# An antibody Fv against a RES family NAD+ phosphorylase

The target is a RES family NAD+ phosphorylase from Geoalkalibacter, or possibly one domain of it. The site is a patch of helices and loops mixing charged and nonpolar side chains. Nothing here rests on binding measurements: every structure and outcome is a prediction.

Target sequence: MQVYRIARAQFARDLSGEGAALFGGRWNPRGEPLLYCANSTALAALEVLVHIDASLGLPKLARVTIEVPDEWIDPRAPIFFADERQCLRHGTNWLRSGESLCLKVLSATLPPVATDSFNLLINPAHPAFAAIHLLDARAFEFDSRLF

Starting Fv: VH: DVQLQESGPSLVKPSQTLSLTCSVTGDTIKGKAWSWIRKFPGNRLEYMGYVVNDRLNGYNPSLKSRISITRDTSKNQYYLDLNSVTTEDTATYYCANWPLKYWGQGTLVTVSA VL: DIVLTQSPATLSVTPGNSVSLSCRASQSVYSYLHWYQQKSHESPRLLIKAASTLASGIPSRFSGSGSGTDFTLSINSVETEDFGMYFCQQYYGALNTFGGGTKLEIK

Predicted starting complex, target first:
């Protein structure tokens, strides 16, 4: 399966998840790495767009394409919690369990009925992380009409 | 619900290959990582290595030239092969999942002439 | 390799007293550290998972704390069944490592 990230160009090839560790995220506590990917470029872009303050100028971005072997992806439906505290608790427990490489989750940027769009959370500490392939990192710009 | 059981010889001669099997029940071994650990008579634990699939495994550098860990998903088993054993390889051998939540009962292997 | 240094190597205690066991990592392992108890001829018994979470079926007198490089296992009011070996184990690295162990023995 191919998954995508939109990231700062200078860190696009860094798959360590250390960026998410600095501040924490919806699914990871501060201090614990997690790699956030989306199953489409459009969703990856939307995840970045909702956090952009355009008044501060746009950073130089890249789209990162990552191949994850299907063996490591649970075929069951992505999970969803409306409450961010539940997301953080579940993600923290999942990361710390260390038992799987990936977790499929629905995006908070879309209504839960949009089950065809999901994020793939990837645990960098899992030994199967070495099976992930960075395929491509290319410059990415938002269309100016989005602002 | 995951259970692991080691099987294999309890006595191996020096210079031979030690071969052990771990049988896993209660879950599939696919999509997960699996470990071998040993405990020496002095109570020191050593992580020996892990297997993910046919192309992805990792071995303790102290064992790298002698160790092989493989799996058979059709039997839901994974295996340890340790070549060229010496009396210093006498230990209790455990299979466990990665990252060591579920352990087998352990099997004592003695290396003796 | 990530080295785990446990101290003390041996701890003698009278039942009813409380103790703390130390594990120090050579680099940050975040919270990816387990604590185990092991008695002779038995499989290691998971006590504390992920630095601070009590494992299922483990008495509440056991607790874990720390993150990064410094970790502590505490046993409040030691009971006679608690004597044995205690190990820390990190799983931040795919190649896990163990500490050298602390032997808890009756004083």
């Amino acid at each position: 399966m191919q998954v995508y990230r939109i990231a700062r160009a200078q860190f696009a090839r860094d798959l360590s998840g250390e960026g998410a560790a600095l501040f924490g995220g919806r699914w990871n506590p501060r201090g614990e790495p997690l790699l956030y990917c989306a199953n489409s470029t459009a969703l990856a872009a939307l995840e970045v767009l909702v956090h952009i303050d355009a008044s501060l100028g746009l950073p130089k971005l890249a789209r990162v394409t990552i191949e994850v072997p299907d063996e490591w992806i649970d075929p069951r439906a992505p999970i969803f919690f409306a409450d961010e505290r539940q997301c953080l608790r579940h993600g923290t427990n999942w990361l710390r369990s260390g038992e799987s490489l990936c977790l499929k989750v629905l995006s908070a940027t879309l209504p839960p009925v949009a089950t065809d769009s999901f994020n793939l959370l990837i645990n960098p500490a899992h030994p199967a992380f070495a099976a992930i392939h960075l395929l491509d990192a290319r410059a990415f710009e938002f269309d100016s009409r989005l602002f | 619900d995951v259970q692991l059981q080691e099987s294999g010889p309890s006595l191996v001669k020096p210079s031979q290959t030690l071969s052990l099997t771990c049988s896993v029940t209660g879950d599939t071994i696919k999509g997960k990582a699996w470990s071998w650990i040993r405990k020496f008579p002095g109570n020191r634990l050593e992580y020996m290595g892990y297997v993910v699939n046919d192309r992805l495994n990792g071995y303790n550098p102290s064992l790298k030239s002698r160790i092989s860990i493989t799996r058979d998903t059709s039997k839901n088993q994974y295996y340890l092969d340790l070549n060229s054993v010496t009396t210093e390889d006498t230990a209790t051998y455990y299979c466990a999942n990665w990252p060591l939540k579920y352990w087998g009962q352990g099997t004592l292997v003695t290396v003796s002439a | 390799d990530i080295v785990l240094t446990q101290s003390p190597a041996t701890l003698s205690v009278t039942p009813g007293n409380s103790v703390s066991l130390s594990c120090r990592a050579s680099q940050s392992v975040y919270s990816y550290l387990h604590w185990y108890q092991q008695k002779s001829h038995e499989s290691p018994r998971l006590l504390i998972k992920a630095a601070s979470t009590l494992a299922s079926g483990i008495p509440s007198r056991f607790s874990g704390s720390g993150s990064g490089t410094d970790f502590t296992l505490s046993i409040n009011s030691v009971e006679t069944e608690d004597f044995g070996m205690y190990f820390c184990q990190q799983y931040y690295g795919a190649l896990n490592t163990f500490g050298g162990g602390t032997k808890l023995e009756i004083k």

Each chain is numbered sequentially, without an antibody numbering scheme. Binder residues are marked VH or VL, and unmarked residues belong to the target. Initially, VH meets Glu71, Trp72, Glu99 and the stretch around Pro127, while VL lies mainly against Glu32, Pro33, Arg96 and Ala125. Each design is built on and compared with the reference, the best design so far.

## CDR-L1 beside Glu32

Swapping VL Ser31 to Asp gives a large predicted loss. The serine in CDR-L1 only grazes Glu32 and Arg96, and with aspartate the Fv finds no reliable pose. The new carboxylate may be repelled by Glu32 more than Arg96 attracts it.

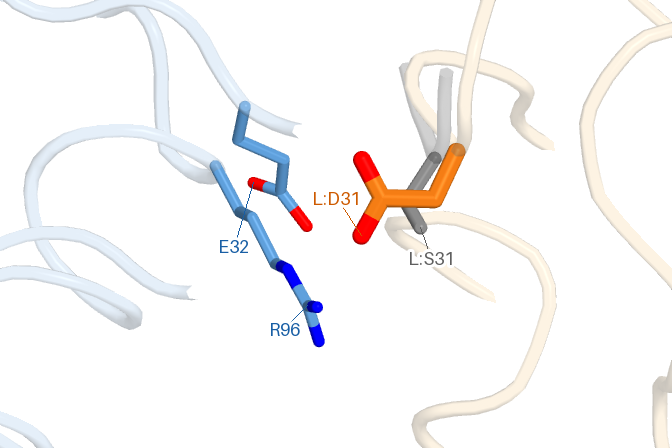
VL Ser31 to Asp, overlaid on the earlier pose near Glu32 and Arg96, with the old side chain gray, the new one orange and target residues blue. These views use one predicted model apiece and draw its polar contacts as dashes; a bond that most other predictions lack is treated as absent in the text.

With VL Tyr30 to Trp and VL Ala94 to Gly, computed binding goes down sharply. The larger ring keeps Pro33 and reaches Glu18, Ala21 and Gly31, but leaves Glu32 to VL Ser31. In CDR-L3, glycine lacks the methyl group that rested on Pro127. VL Tyr32 and VL Tyr91 also stop packing against Arg96, which may matter more than the added reach, though neither swap can be blamed alone.

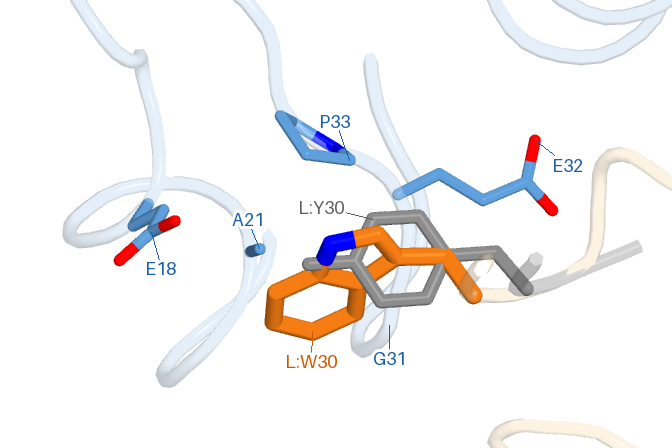
VL Tyr30 to Trp, with Glu18, Ala21, Gly31, Glu32 and Pro33.

## The central loops and their neighbors

The pair VH Asn97 to Ile and VH Trp98 to His, in CDR-H3, is predicted to boost binding. Asparagine brushed Glu99, whereas isoleucine has no lasting target contact. Histidine keeps tryptophan's packing on Pro127 but gives up Gly98 and His126. Elsewhere, VH Pro99 now rests on Glu99, VL Tyr32 hydrogen-bonds to Glu32, and VL Tyr92 packs against Ala125. A smaller ring may let neighboring loops settle closer, but the credit belongs to the pair. Both swaps enter the reference.

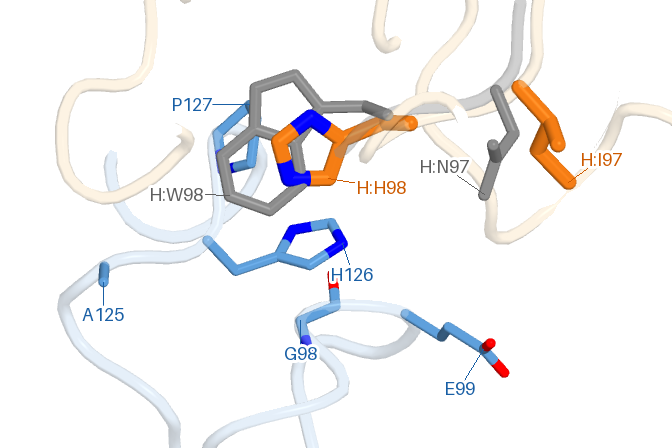
VH Trp98 to His and VH Asn97 to Ile, with Gly98, Glu99, His126 and Pro127.

Combining VH Leu56 to Ile with VL Tyr32 to Lys brings a large predicted loss. The CDR-H2 leucine covered Ala128, Ala130 and Ala131, while the tyrosine bonded to Glu32 and lay against Arg96 and Ala125. No dependable pose emerges. Losing the ring and placing a positive charge near Arg96 is a plausible cause, although isoleucine's different branching could contribute.

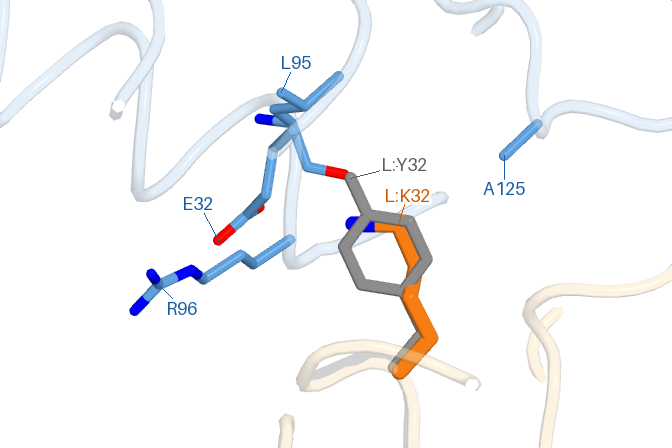
VL Tyr32 to Lys, overlaid on the earlier pose beside Glu32, Leu95, Arg96 and Ala125.

Computed binding goes up when VL Tyr92 is changed to Lys. The CDR-L3 tyrosine packed on Ala125, which lysine scarcely reaches, but neighboring VL Tyr91 gains contact with Gly98. Lysine forms no salt bridge, so any benefit is probably indirect, perhaps a better seating of the loop. The reference now carries this swap too.

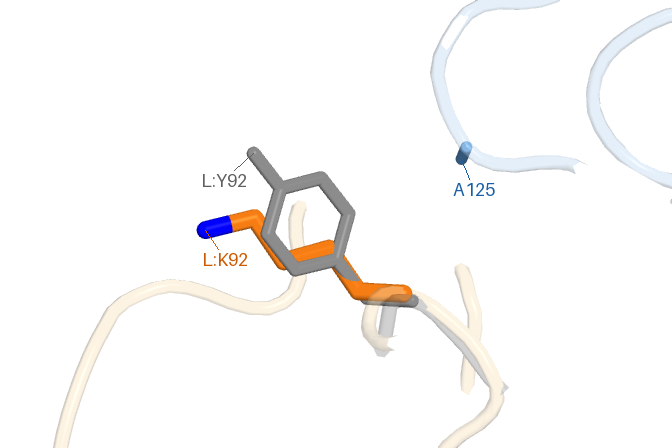
VL Tyr92 to Lys, beside Ala125.

## VH around Glu71 and Trp72

VH Lys30 to Thr together with VH Asn53 to Thr leaves computed binding about level. The CDR-H1 threonine packs against Glu71 as lysine did, suggesting that this contact needs no positive charge. In CDR-H2, a faint contact with Ala131 gives way to faint ones with Glu71 and Trp72, and VH Leu56 loses Ala128. Neither swap is kept.

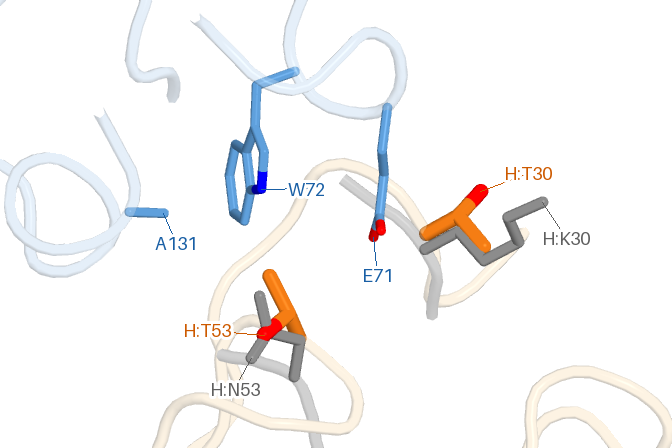
VH Lys30 to Thr and VH Asn53 to Thr, with Glu71, Trp72 and Ala131.

A design with VH Gly31 to Leu and VH Leu56 to Phe is predicted to diminish binding. The new leucine reaches Trp72, but glycine's backbone hydrogen bond to Glu71 disappears. Phenylalanine retains only Ala131 of the alanine patch. VH Tyr50 gains a hydrogen bond to the Pro127 backbone and VH Asn53 one to Glu71, yet VH Ala33 and VH Val52 leave Pro127, and VH Lys30 leaves Glu71. The added bulk appears to unseat a close fit.

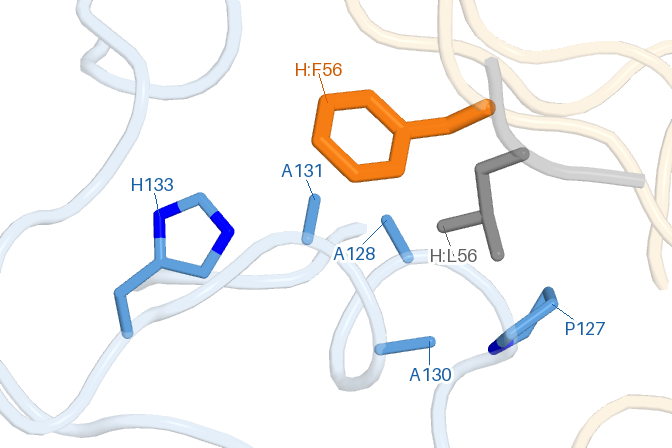
VH Leu56 to Phe, with Pro127, Ala128, Ala130 and Ala131.

For VH Val52 to Tyr with VL Ser31 to Trp, the predicted loss is large. Tyrosine keeps valine's contacts with Trp72 and Ala128 but loses Pro127. Tryptophan adds Gly31 and Glu32 to serine's contact with Arg96. Hydrogen bonds form from VH Asn53 to Glu71 and between the backbones of VL Gly93 and Ala125. However, VH Lys30 and VH Gly31 let go of Glu71, and VH Ala33 of Pro127. Either ring, or both, may be crowding the interface.

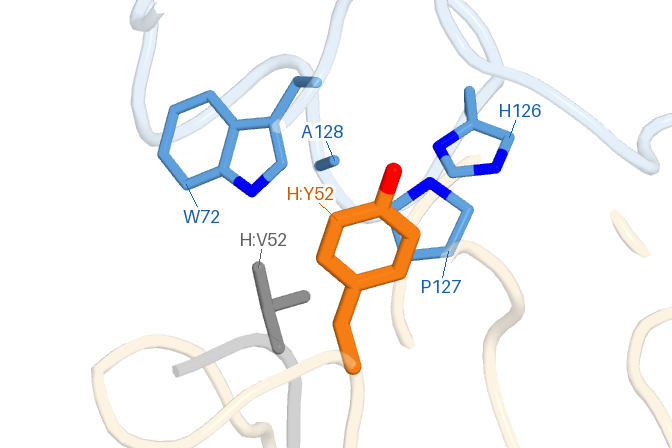
VH Val52 to Tyr, among Trp72, His126, Pro127 and Ala128.

## Around Arg96 and across to CDR-H2

Changing VL Tyr32 to Arg sends computed binding steeply down. Arginine forms a salt bridge with Glu32 and touches Leu95, but abandons tyrosine's packing on Arg96 and Ala125. Charge pairing seems a poor substitute for a ring that both packs and donates a hydrogen bond.

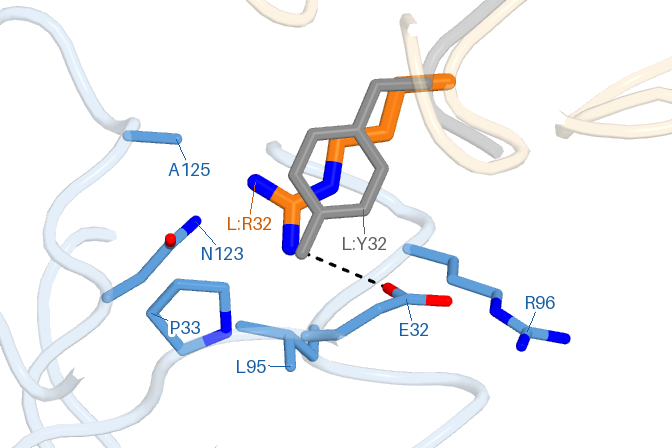
VL Tyr32 to Arg, with Glu32, Leu95, Arg96 and Ala125.

VL Tyr30 to Leu plus VL Ala50 to Tyr yields a predicted loss. Tyrosine spanned Gly31, Glu32 and Pro33, whereas leucine covers only Glu32. In CDR-L2, the new ring packs on Ser97 and on Arg96, which alanine hardly touched, but VL Tyr91 loses Gly98. The added surface apparently fails to repay what is lost.

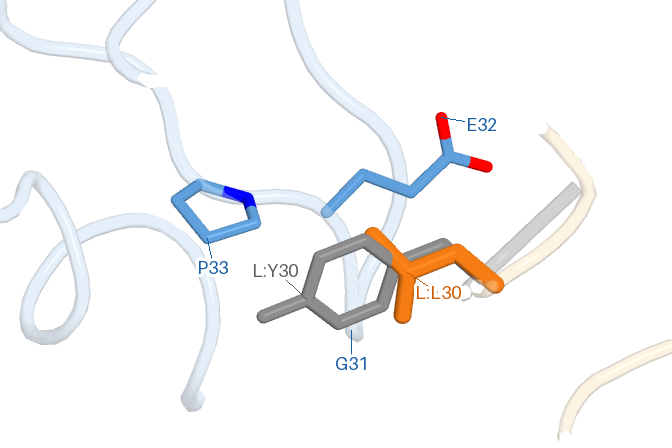
VL Tyr30 to Leu, against Gly31, Glu32 and Pro33.

Pairing VH Val52 to Tyr with VL Lys92 to Asn is predicted to diminish binding greatly. The Fv adopts a different pose. Tyrosine leaves valine's place among Trp72, Pro127 and Ala128 to pack on Glu71 and Pro75 and hydrogen-bond to the Asp70 backbone. Asparagine bonds to the Phe80 backbone, where lysine skimmed Ala125. Both designs with this tyrosine fare poorly, hinting that valine's niche is too tight for it, though neither tests it alone.

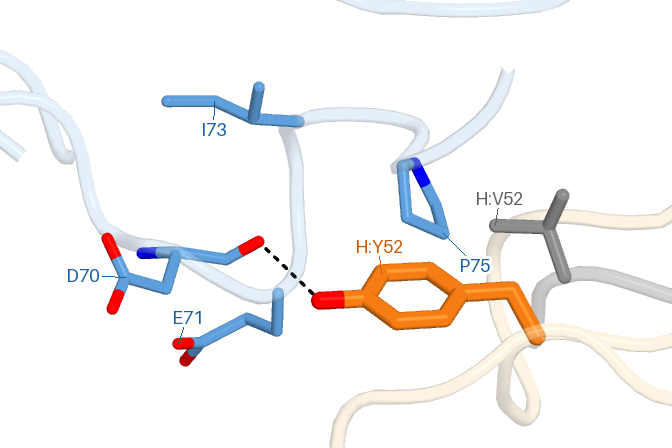
VH Val52 to Tyr, with the old binder overlaid on the new pose near Asp70, Glu71 and Pro75.

When VL Tyr91 becomes Arg, computed binding goes down substantially. The CDR-L3 tyrosine hydrogen-bonded to the Arg96 backbone and packed on Arg96 and Gly98. Arginine offers only a bond to the Ser97 backbone, and VH Lys30 also slips from Glu71. A flexible cation is probably a worse neighbor for Arg96 than a flat ring.

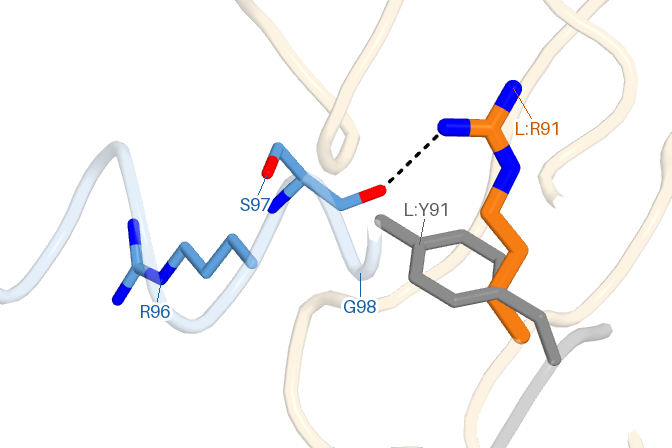
VL Tyr91 to Arg, with Arg96, Ser97 and Gly98.

The swap of VL Tyr32 to Trp is predicted to diminish binding. Tryptophan preserves the Glu32 hydrogen bond and tyrosine's packing, and adds Pro33 and Leu95, while VL Ser31 loses Arg96. These contacts do not readily explain the drop. Its smaller size than with arginine does fit a preference for an aromatic ring.

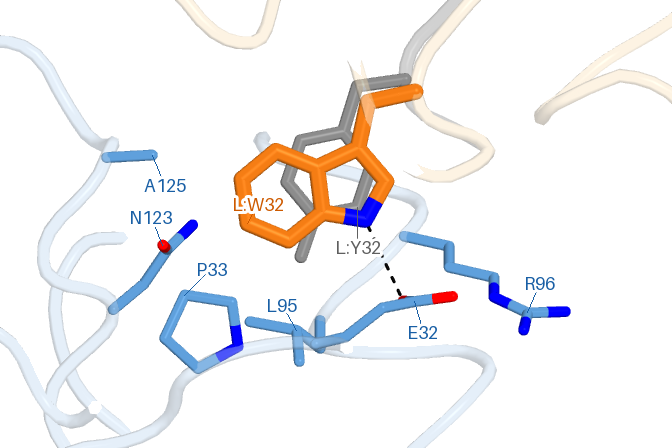
VL Tyr32 to Trp, with Glu32, Pro33, Leu95, Arg96 and Ala125.

A large predicted loss follows VL Tyr30 to Arg with VL Tyr32 to Ser. Arginine only skims the Gly31 to Pro33 loop that tyrosine covered. Serine holds no steady contact, forfeiting Glu32, Arg96 and Ala125. It keeps a hydroxyl group, but presumably lacks the reach to use it.

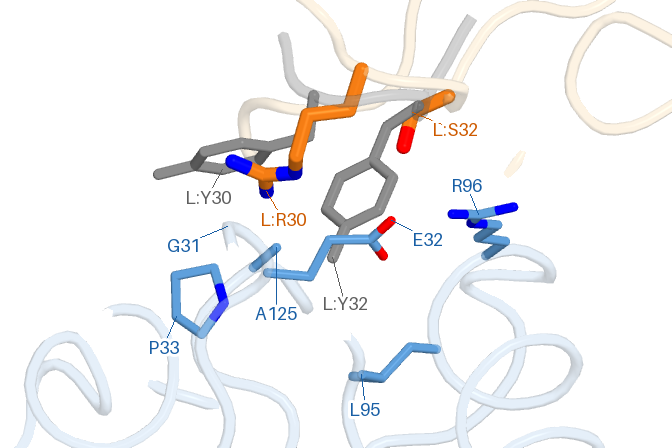
VL Tyr30 to Arg and VL Tyr32 to Ser, with Gly31, Glu32, Pro33, Arg96 and Ala125.

## What the site asks of a binder

The best design carries VH Asn97 to Ile, VH Trp98 to His and VL Tyr92 to Lys. It shows a large predicted gain over the start, and its interface is modelled with confidence.

Final Fv: VH: DVQLQESGPSLVKPSQTLSLTCSVTGDTIKGKAWSWIRKFPGNRLEYMGYVVNDRLNGYNPSLKSRISITRDTSKNQYYLDLNSVTTEDTATYYCAIHPLKYWGQGTLVTVSA VL: DIVLTQSPATLSVTPGNSVSLSCRASQSVYSYLHWYQQKSHESPRLLIKAASTLASGIPSRFSGSGSGTDFTLSINSVETEDFGMYFCQQYKGALNTFGGGTKLEIK

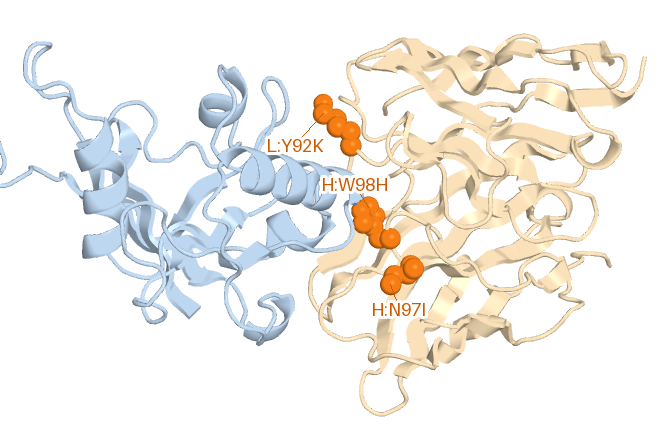
The final complex, with the target pale blue, the binder pale orange and side chains that differ from the start as orange spheres.

The predictions favor tyrosines at VL 32 and VL 91, which pack on Arg96 and hydrogen-bond to Glu32 and the Arg96 backbone, respectively. VL Tyr30 covers the Gly31 to Pro33 loop, though its replacements are tested only in pairs. Nearby, the predictions favor serine over aspartate at VL 31, and lysine over tyrosine or asparagine at VL 92, the asparagine likewise tested only in a pair.

Around Pro127, they favor compact side chains at VH Ala33, VH Val52 and VL Ala94 alongside VH Tyr50, with VH His98 accompanied by VH Ile97. VH Leu56 covers the alanine patch. VH Gly31 and framework VH Arg71 engage Glu71, while VH Lys101 pairs with Glu99, although these salt bridges are never tested by a swap.

The predictions argue against putting positive charges in place of the tyrosines on Arg96, and against extra bulk near Pro127. Here, a new contact seldom makes up for disturbing the existing fit.